The starting design was a nanobody modelled against the helices of a sigma factor from Streptosporangiaceae, whose sequence here may be just one domain of the protein.

Target: MDPNDSFREFMAVHQQSLMRTAYLLTGDAHLAEDLLQSVLLKVLGRWPKLADVTSPQAYARKALVNQYIS

Starting nanobody: QVQLQESGGGLVQAGGSLRLSCAASGRTDGRSMIGWFRKAPGKEREFVAAISMSSGRTYYADSVKGRFAFSRDNAKNTVYLQMNSLKPEDTAVYYCVALVLGYTDSGGSYYSAYWGQGTQVTVSS

Predicted structure:
Amino acid sequence: MDPNDSFREFMAVHQQSLMRTAYLLTGDAHLAEDLLQSVLLKVLGRWPKLADVTSPQAYARKALVNQYIS
Amino acid sequence: QVQLQESGGGLVQAGGSLRLSCAASGRTDGRSMIGWFRKAPGKEREFVAAISMSSGRTYYADSVKGRFAFSRDNAKNTVYLQMNSLKPEDTAVYYCVALVLGYTDSGGSYYSAYWGQGTQVTVSS
């Protein structure tokens, strides 16, 4: 699968769940958007490797928590 | 739907400065994040910096923190990355990336990623 298509498919399936997690962490819609965007850039940067792993959504969810704590 | 054009790369001596530009066509709002990645030969693509267009919040990799800074001049369709105190280790092709919120016909939303074609930065010792 083309990497651009696989990232788009990942977003189509997982984005709303990831945004919900970001909102639960931050309590604010604007902060959740910033948090999610920053994490999605990190996911995008590693996408060539993440597209082949079993659960890239688990990586993203862990990244949300780690970014929020920092 | 969004196209990015990088510029500002070049050859510079260590300790010097460069300012990268990322011009977006089709840019529509402050619901995007603009970032920079870099790729050096034999190394993995590395996050450099990002700015939220809605909040203005900035993020920097530890390796560039204190040396690189975002700005937005009077041109609203362009962001700038000021790179100061450049080191040979900063040599890479720098790519602008935009994470842009789009909407479906049903009213849902999702992020799409757009990449520039890259600009070479070379720092000589």

Residues are numbered sequentially along each chain, not by an antibody scheme. Every structure and binding outcome here was computed, not measured.

The nanobody covered a hydrophobic patch formed by the target's Leu40, Leu41 and Leu44, using CDR1 Met33, framework Phe37 and Trp115, and CDR3 Val97, Leu99, Tyr111 and Ala113. Nearby, its Arg31 formed a salt bridge with target Glu33, while Ser52, Ser54 and Ser55 in CDR2 hydrogen-bonded to target Asp34. Each mutant was built on the running best, beginning with this design.

When Ala113Leu was introduced in CDR3, the predicted complex was tighter. Alanine had touched only target Leu44, whereas leucine also reached Phe7 and made a backbone hydrogen bond to Arg8. The larger nonpolar side chain probably covered this greasy surface more fully, outweighing a lost salt bridge between binder Glu44 and target Lys49. This mutant became the running best.

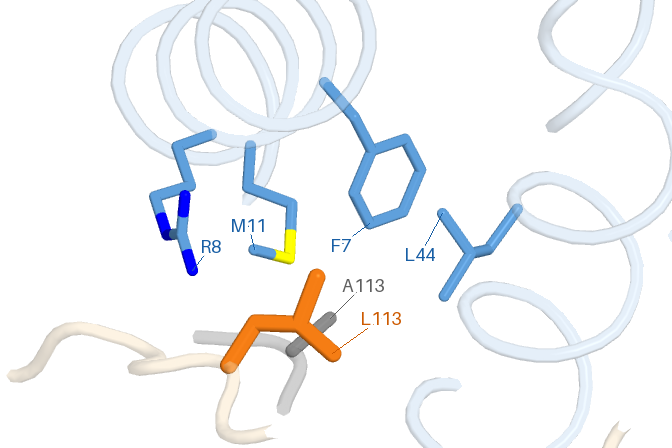
Ala113Leu, with the old side chain in gray, the new one in orange, and target Phe7, Arg8, Met11 and Leu44 in blue. Throughout, dashed lines are the polar contacts of just the one model drawn; the discussion ignores those that don't recur across predictions.

With Ser55Ile in CDR2 and Leu113Arg in CDR3, modelled binding came out far weaker than for the running best. Isoleucine rested against target Asp34 but could not replace serine's hydrogen bond. Arginine gained hydrogen bonds to target Asn4, yet brought a charge alongside nonpolar Phe7 and Leu44. Either mismatch could have been costly, and both mutations were dropped.

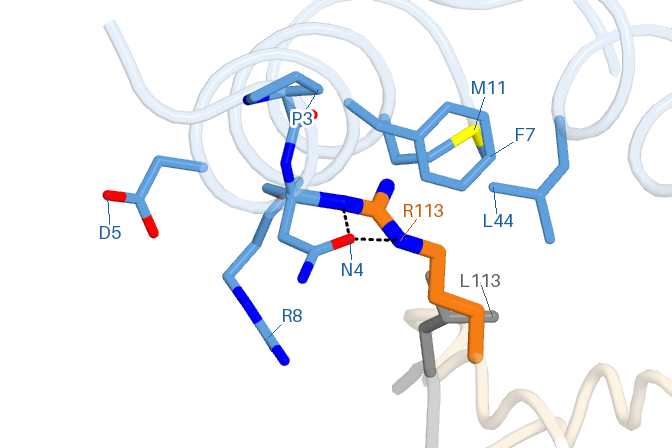
Leu113Arg among target Asn4, Phe7, Arg8, Met11 and Leu44.

Asp29Ser in CDR1 made essentially no difference to predicted binding. Neither side chain had a lasting contact with the target, which probably explains why the charge was dispensable. Aspartate stayed.

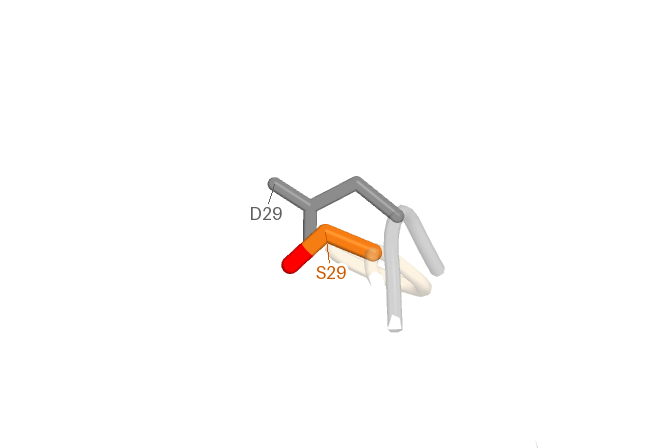
Asp29Ser, with no target residue near enough to draw.

When Leu101Ile, Tyr111Leu and Leu113Ile were introduced in CDR3, the computed complex was about as tight as before. Tyrosine had spanned target Met11, Gln15, Leu36, Gln37 and Leu40, of which leucine kept only Gln15. However, binder Ile101 added a contact with target Gln37, Ile113 lay against target Phe7, Arg8 and Met11, and binder Tyr103 hydrogen-bonded to target Glu33. Gains may have offset losses, and the running best stood.

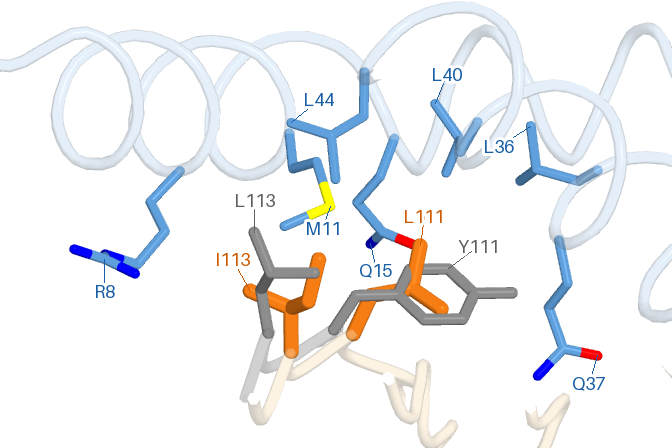
Tyr111Leu and Leu113Ile beside target Arg8, Met11, Gln15, Gln37, Leu40 and Leu44.

With Leu101Met and Leu113Ser, predicted binding came out weaker than for the running best. Methionine touched target Glu33 just as leucine had. Serine kept its contact with target Leu44 but lost Phe7 and the backbone bond to Arg8. Giving up that reach is the likelier cause, although the mutations were not separated. Neither was kept.

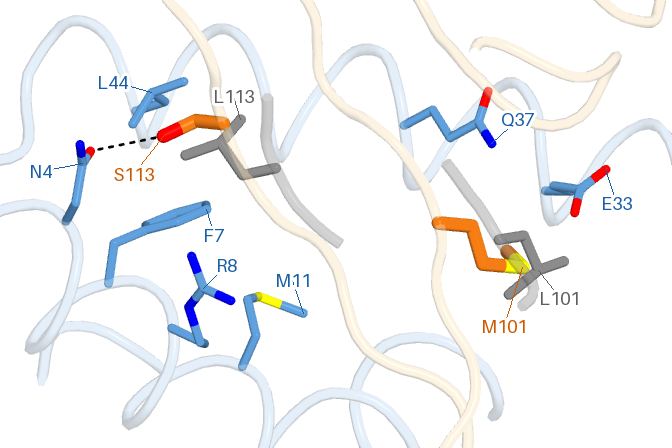
Leu113Ser and Leu101Met with target Phe7, Arg8, Glu33 and Leu44.

Leu99Trp and Leu101Arg in CDR3 made modelled binding far weaker. Arginine formed a salt bridge with target Glu33, while tryptophan reached target Phe7 but let go of Gln37. Binder Tyr111 also lost target Met11, Leu36 and Leu40, suggesting that the bulky indole had crowded it off their shared surface. The pair was discarded.

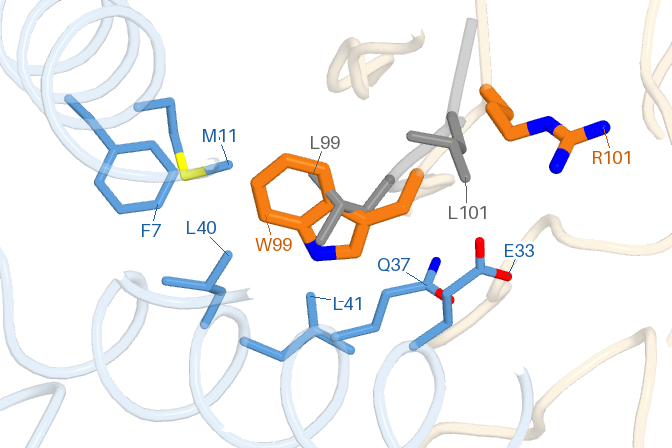
Leu99Trp and Leu101Arg with target Phe7, Met11, Glu33, Gln37, Leu40 and Leu41.

When Gly108Glu, Ser109Asp and Ser112Asp were introduced in CDR3, the predicted complex was tighter. Positions 108 and 112 had no persistent target contact before or after, and 109 kept its backbone hydrogen bond to target Gln15. Binder Tyr111 gained a hydrogen bond to target Gln37, but other contacts disappeared, leaving no clear explanation. Longer-range attraction to basic target residues such as Arg8 is one possibility. All three mutations were carried forward.

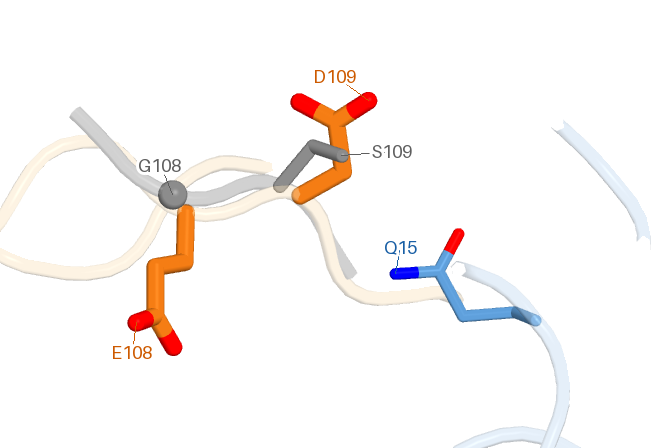
Ser109Asp and Gly108Glu near target Gln15.

With Ser52Thr in CDR2, computed binding came out far weaker than for the running best. Serine's hydrogen bond to target Asp34 gave way to simple contact, and a new salt bridge from binder Asp112 to target Arg8 did not compensate. Threonine also has a hydroxyl, but its extra methyl may have turned that group away from the carboxylate. Serine was retained.

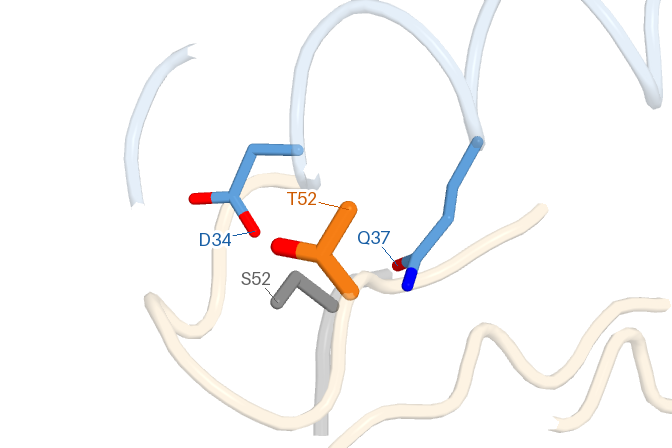
Ser52Thr beside target Asp34 and Gln37.

Met33Ser and Gly35Ser in CDR1, together with Tyr111Phe, made predicted binding far weaker. Binder Ser33 lost methionine's contact with target Ser38, and position 35, previously out of contact, only grazed target Leu41. Phenylalanine, lacking the hydroxyl, lost the hydrogen bond to target Gln37 and settled against Phe7 and Met11. The whole nanobody shifted, and its Ser52 lost the bond to target Asp34. No single mutation could be blamed, and none was kept.

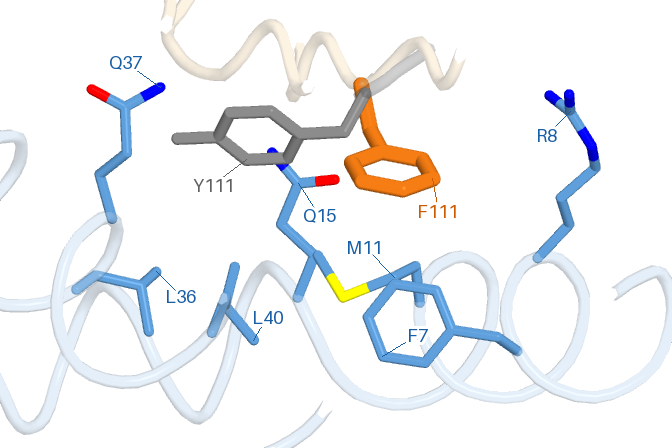
Tyr111Phe among target Phe7, Met11, Gln15, Gln37 and Leu40.

When Tyr59His in CDR2 was introduced with Leu99Thr and Leu113Ile, the modelled complex was far weaker. Histidine stayed against target Ser38 and hydrogen-bonded to Gln67, while isoleucine traded the backbone bond to target Arg8 for contact with Phe7. Threonine lost target Met11 and Leu40 and hydrogen-bonded to Gln37, which binder Tyr111 released. Since Leu113Ile had appeared in a neutral mutant, the small polar residue at 99 is a stronger suspect. The set was rejected.

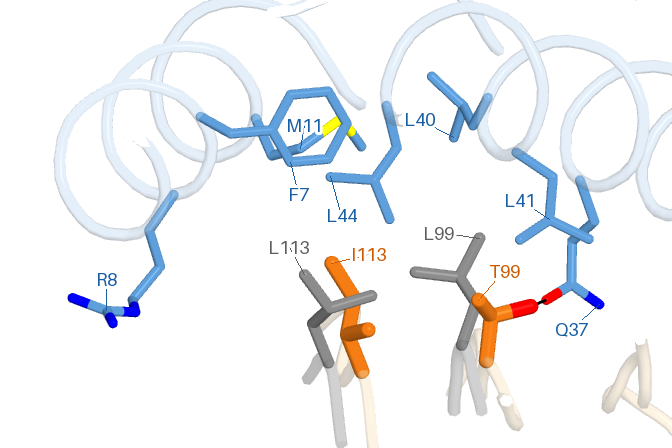
Leu99Thr and Leu113Ile with target Phe7, Met11, Gln37, Leu40, Leu41 and Leu44.

With Ser52Asp and Leu99Val, predicted binding came out far weaker than for the running best. The mutant could not be placed reliably on the target, so its contacts are unknown. Aspartate might repel target Asp34, serine's former partner, and valine might be too short to span leucine's patch. Both were dropped.

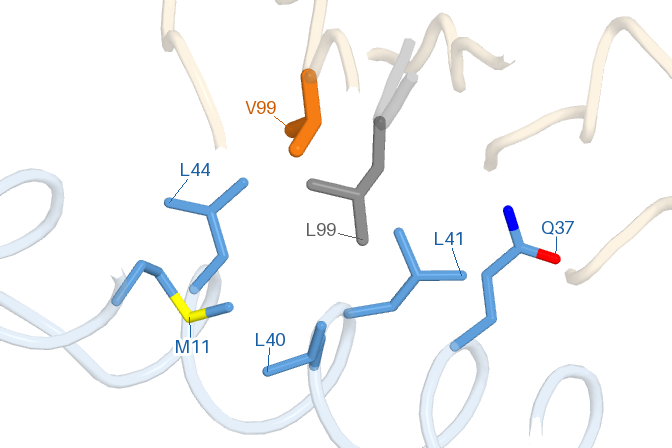
Leu99Val with target Met11, Gln37, Leu40, Leu41 and Leu44.

Asp29Phe in CDR1, with Thr104Asp and Asp109Ser in CDR3, made computed binding weaker. Positions 29 and 104 remained without stable target contacts, while serine kept the backbone bond to target Gln15 and added another hydrogen bond to it. Binder Phe47 lost touch with target Leu41, but the contacts do not clearly account for the decline. The running best was unchanged.

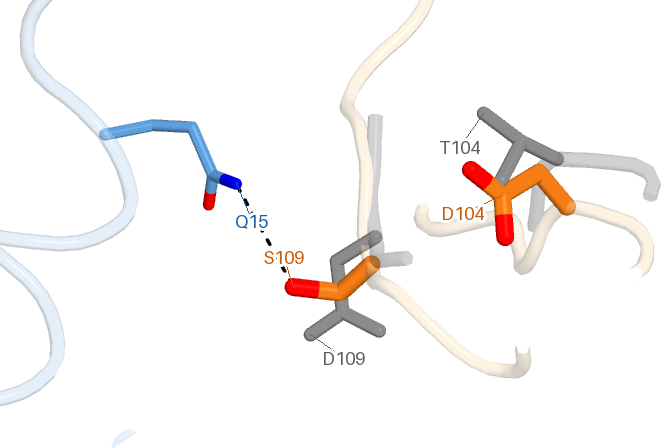
Asp109Ser and Thr104Asp, shown with target Gln15.

When Ile34Met in CDR1 and Tyr103Glu in CDR3 were introduced, the predicted complex was tighter. Neither original residue had a consistent target contact. Glutamate made none either, and methionine merely brushed target Leu41. The gain may therefore have been indirect, through loop shape or overall charge. Both mutations joined the running best.

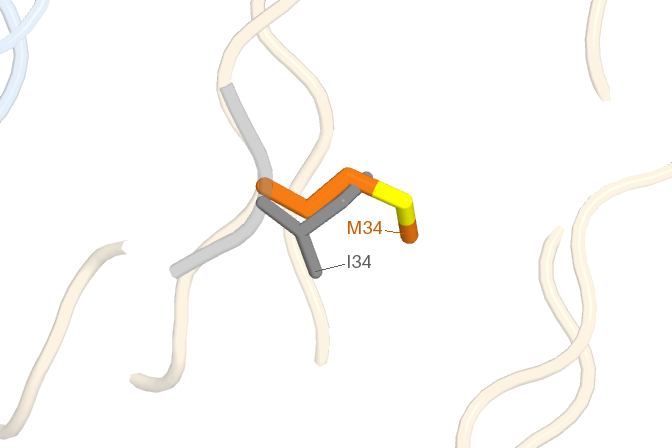
Ile34Met, with no target residue close enough to show.

With Ser32Leu in CDR1 and Tyr111Lys, modelled binding came out far weaker than for the running best. Position 32 only skimmed target Gln37 in either form. Lysine kept target Met11 and Gln15 but lost Gln37 and Leu40, and binder Asp109 lost its backbone bond to target Gln15. A flexible, charged chain was probably a poor substitute for a ring on this partly nonpolar surface. Neither mutation stayed.

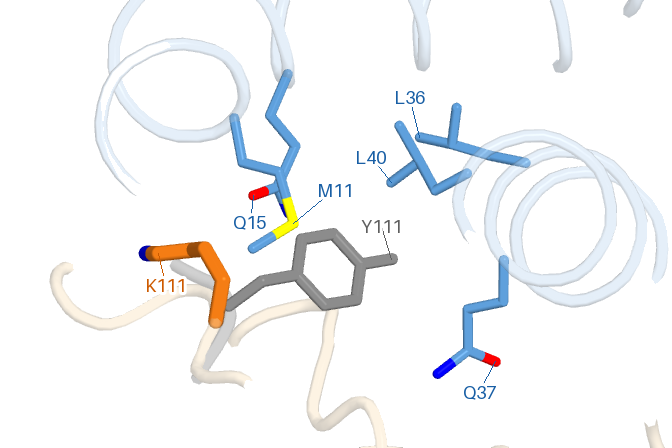
Tyr111Lys among target Met11, Gln15, Leu36, Gln37 and Leu40.

Arg31Asn in CDR1, with Ala50Asp and Ser52Asn in CDR2, made predicted binding far weaker. Removing arginine erased the salt bridge to target Glu33. Where alanine had only grazed target Leu41, aspartate pressed a charge against it, though it also hydrogen-bonded to target Ser38. Binder Asn52 kept a bond to target Asp34, but binder Ser55 lost its own. A more negative surface probably suited this acidic stretch poorly, and the mutant was set aside.

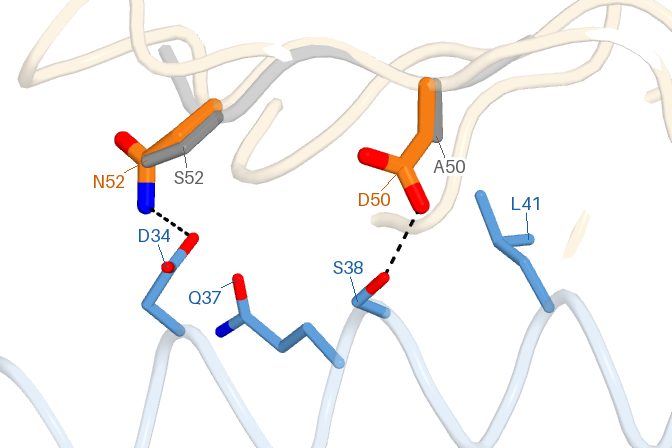
Ala50Asp and Ser52Asn beside target Asp34, Gln37, Ser38 and Leu41.

When Ser54Phe was introduced in CDR2, the computed complex was weaker. Serine had been in light contact with target Asp34, whereas phenylalanine leaned on target His30. A small hydroxyl seems to have suited this polar edge better than a large nonpolar ring, and serine remained.

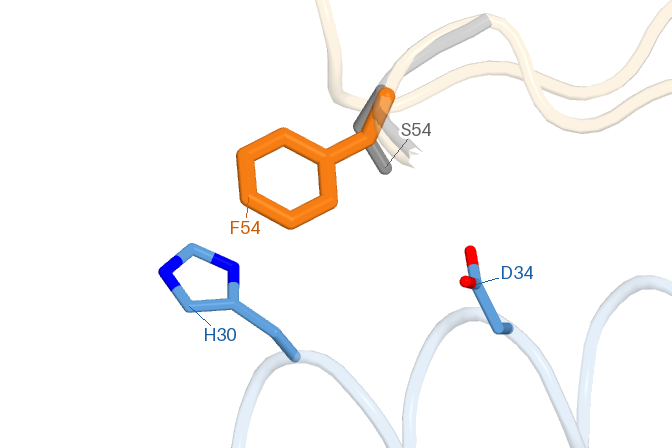
Ser54Phe near target His30 and Asp34.

With Leu99Phe, Asp109Glu and Tyr111Gln in CDR3, predicted binding came out far weaker than for the running best. Phenylalanine kept leucine's contacts and added target Phe7, while glutamine preserved most of tyrosine's but lost target Met11. Glutamate gave up the backbone bond to target Gln15 and sat near target Glu33. Charge repulsion and the loss of tyrosine's ring may both have contributed. None of the three was adopted.

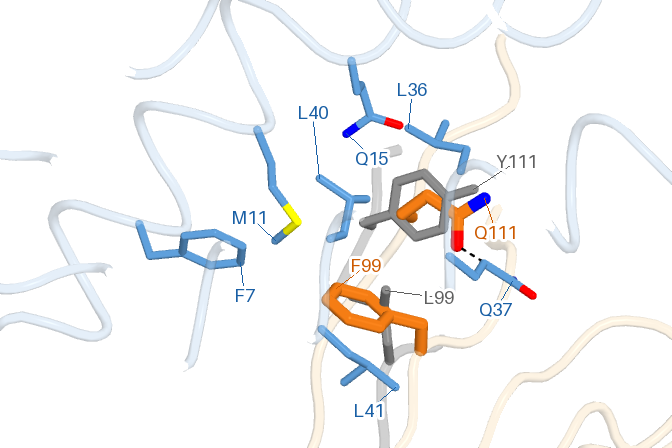
Tyr111Gln and Leu99Phe with target Phe7, Met11, Gln15, Gln37, Leu40 and Leu41.

Asp29Ser, repeated on the newer running best, made no appreciable difference to modelled binding. Position 29 again had no sustained target contact, and a new hydrogen bond between binder Trp115 and target Asn4 brought no evident benefit. The mutation was not kept.

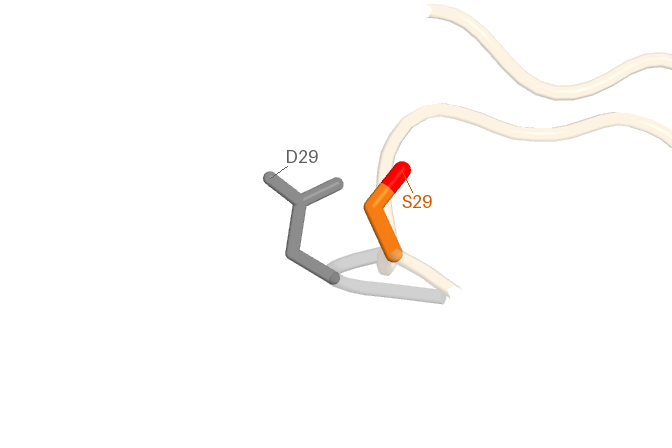
Asp29Ser, without any target residue in drawing range.

The best design overall carried Ile34Met, Tyr103Glu, Gly108Glu, Ser109Asp, Ser112Asp and Ala113Leu. It was predicted to bind far better than the start, with a confidently modelled interface.

Final nanobody: QVQLQESGGGLVQAGGSLRLSCAASGRTDGRSMMGWFRKAPGKEREFVAAISMSSGRTYYADSVKGRFAFSRDNAKNTVYLQMNSLKPEDTAVYYCVALVLGETDSGEDYYDLYWGQGTQVTVSS

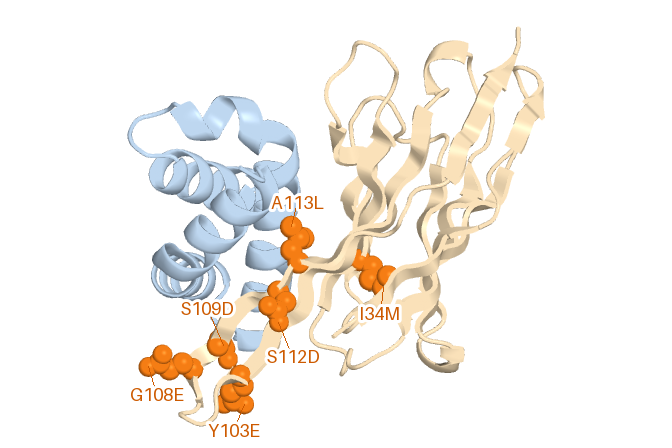
The final complex, with the target in pale blue, the nanobody in pale orange and the mutated side chains as orange spheres.

The predictions favor a binder that covers the target's Met11, Leu40, Leu41 and Leu44 with well-fitted nonpolar side chains, here Met33, Phe37, Phe47, Leu99, Tyr111, Leu113 and Trp115. Leucine at 113 was the only gain traced to a single mutation, and mutants with serine or arginine there fared worse. Leucine is also favored at 99, where every mutant with a larger or smaller residue fell sharply, though always alongside other mutations. Tyrosine at 111 supplies both a ring and a hydrogen bond to target Gln37, and of its replacements only leucine appeared in a mutant that held level.

At the target's acidic Glu33 and Asp34, the predictions favor a positive charge at binder position 31 and small hydrogen-bond donors at 52, 54 and 55. Extra bulk or negative charge there is best avoided, with even threonine at 52 proving costly. Acidic residues were instead favored, in combination, at CDR3 positions 103, 108, 109 and 112, where their side chains stayed largely clear of the target.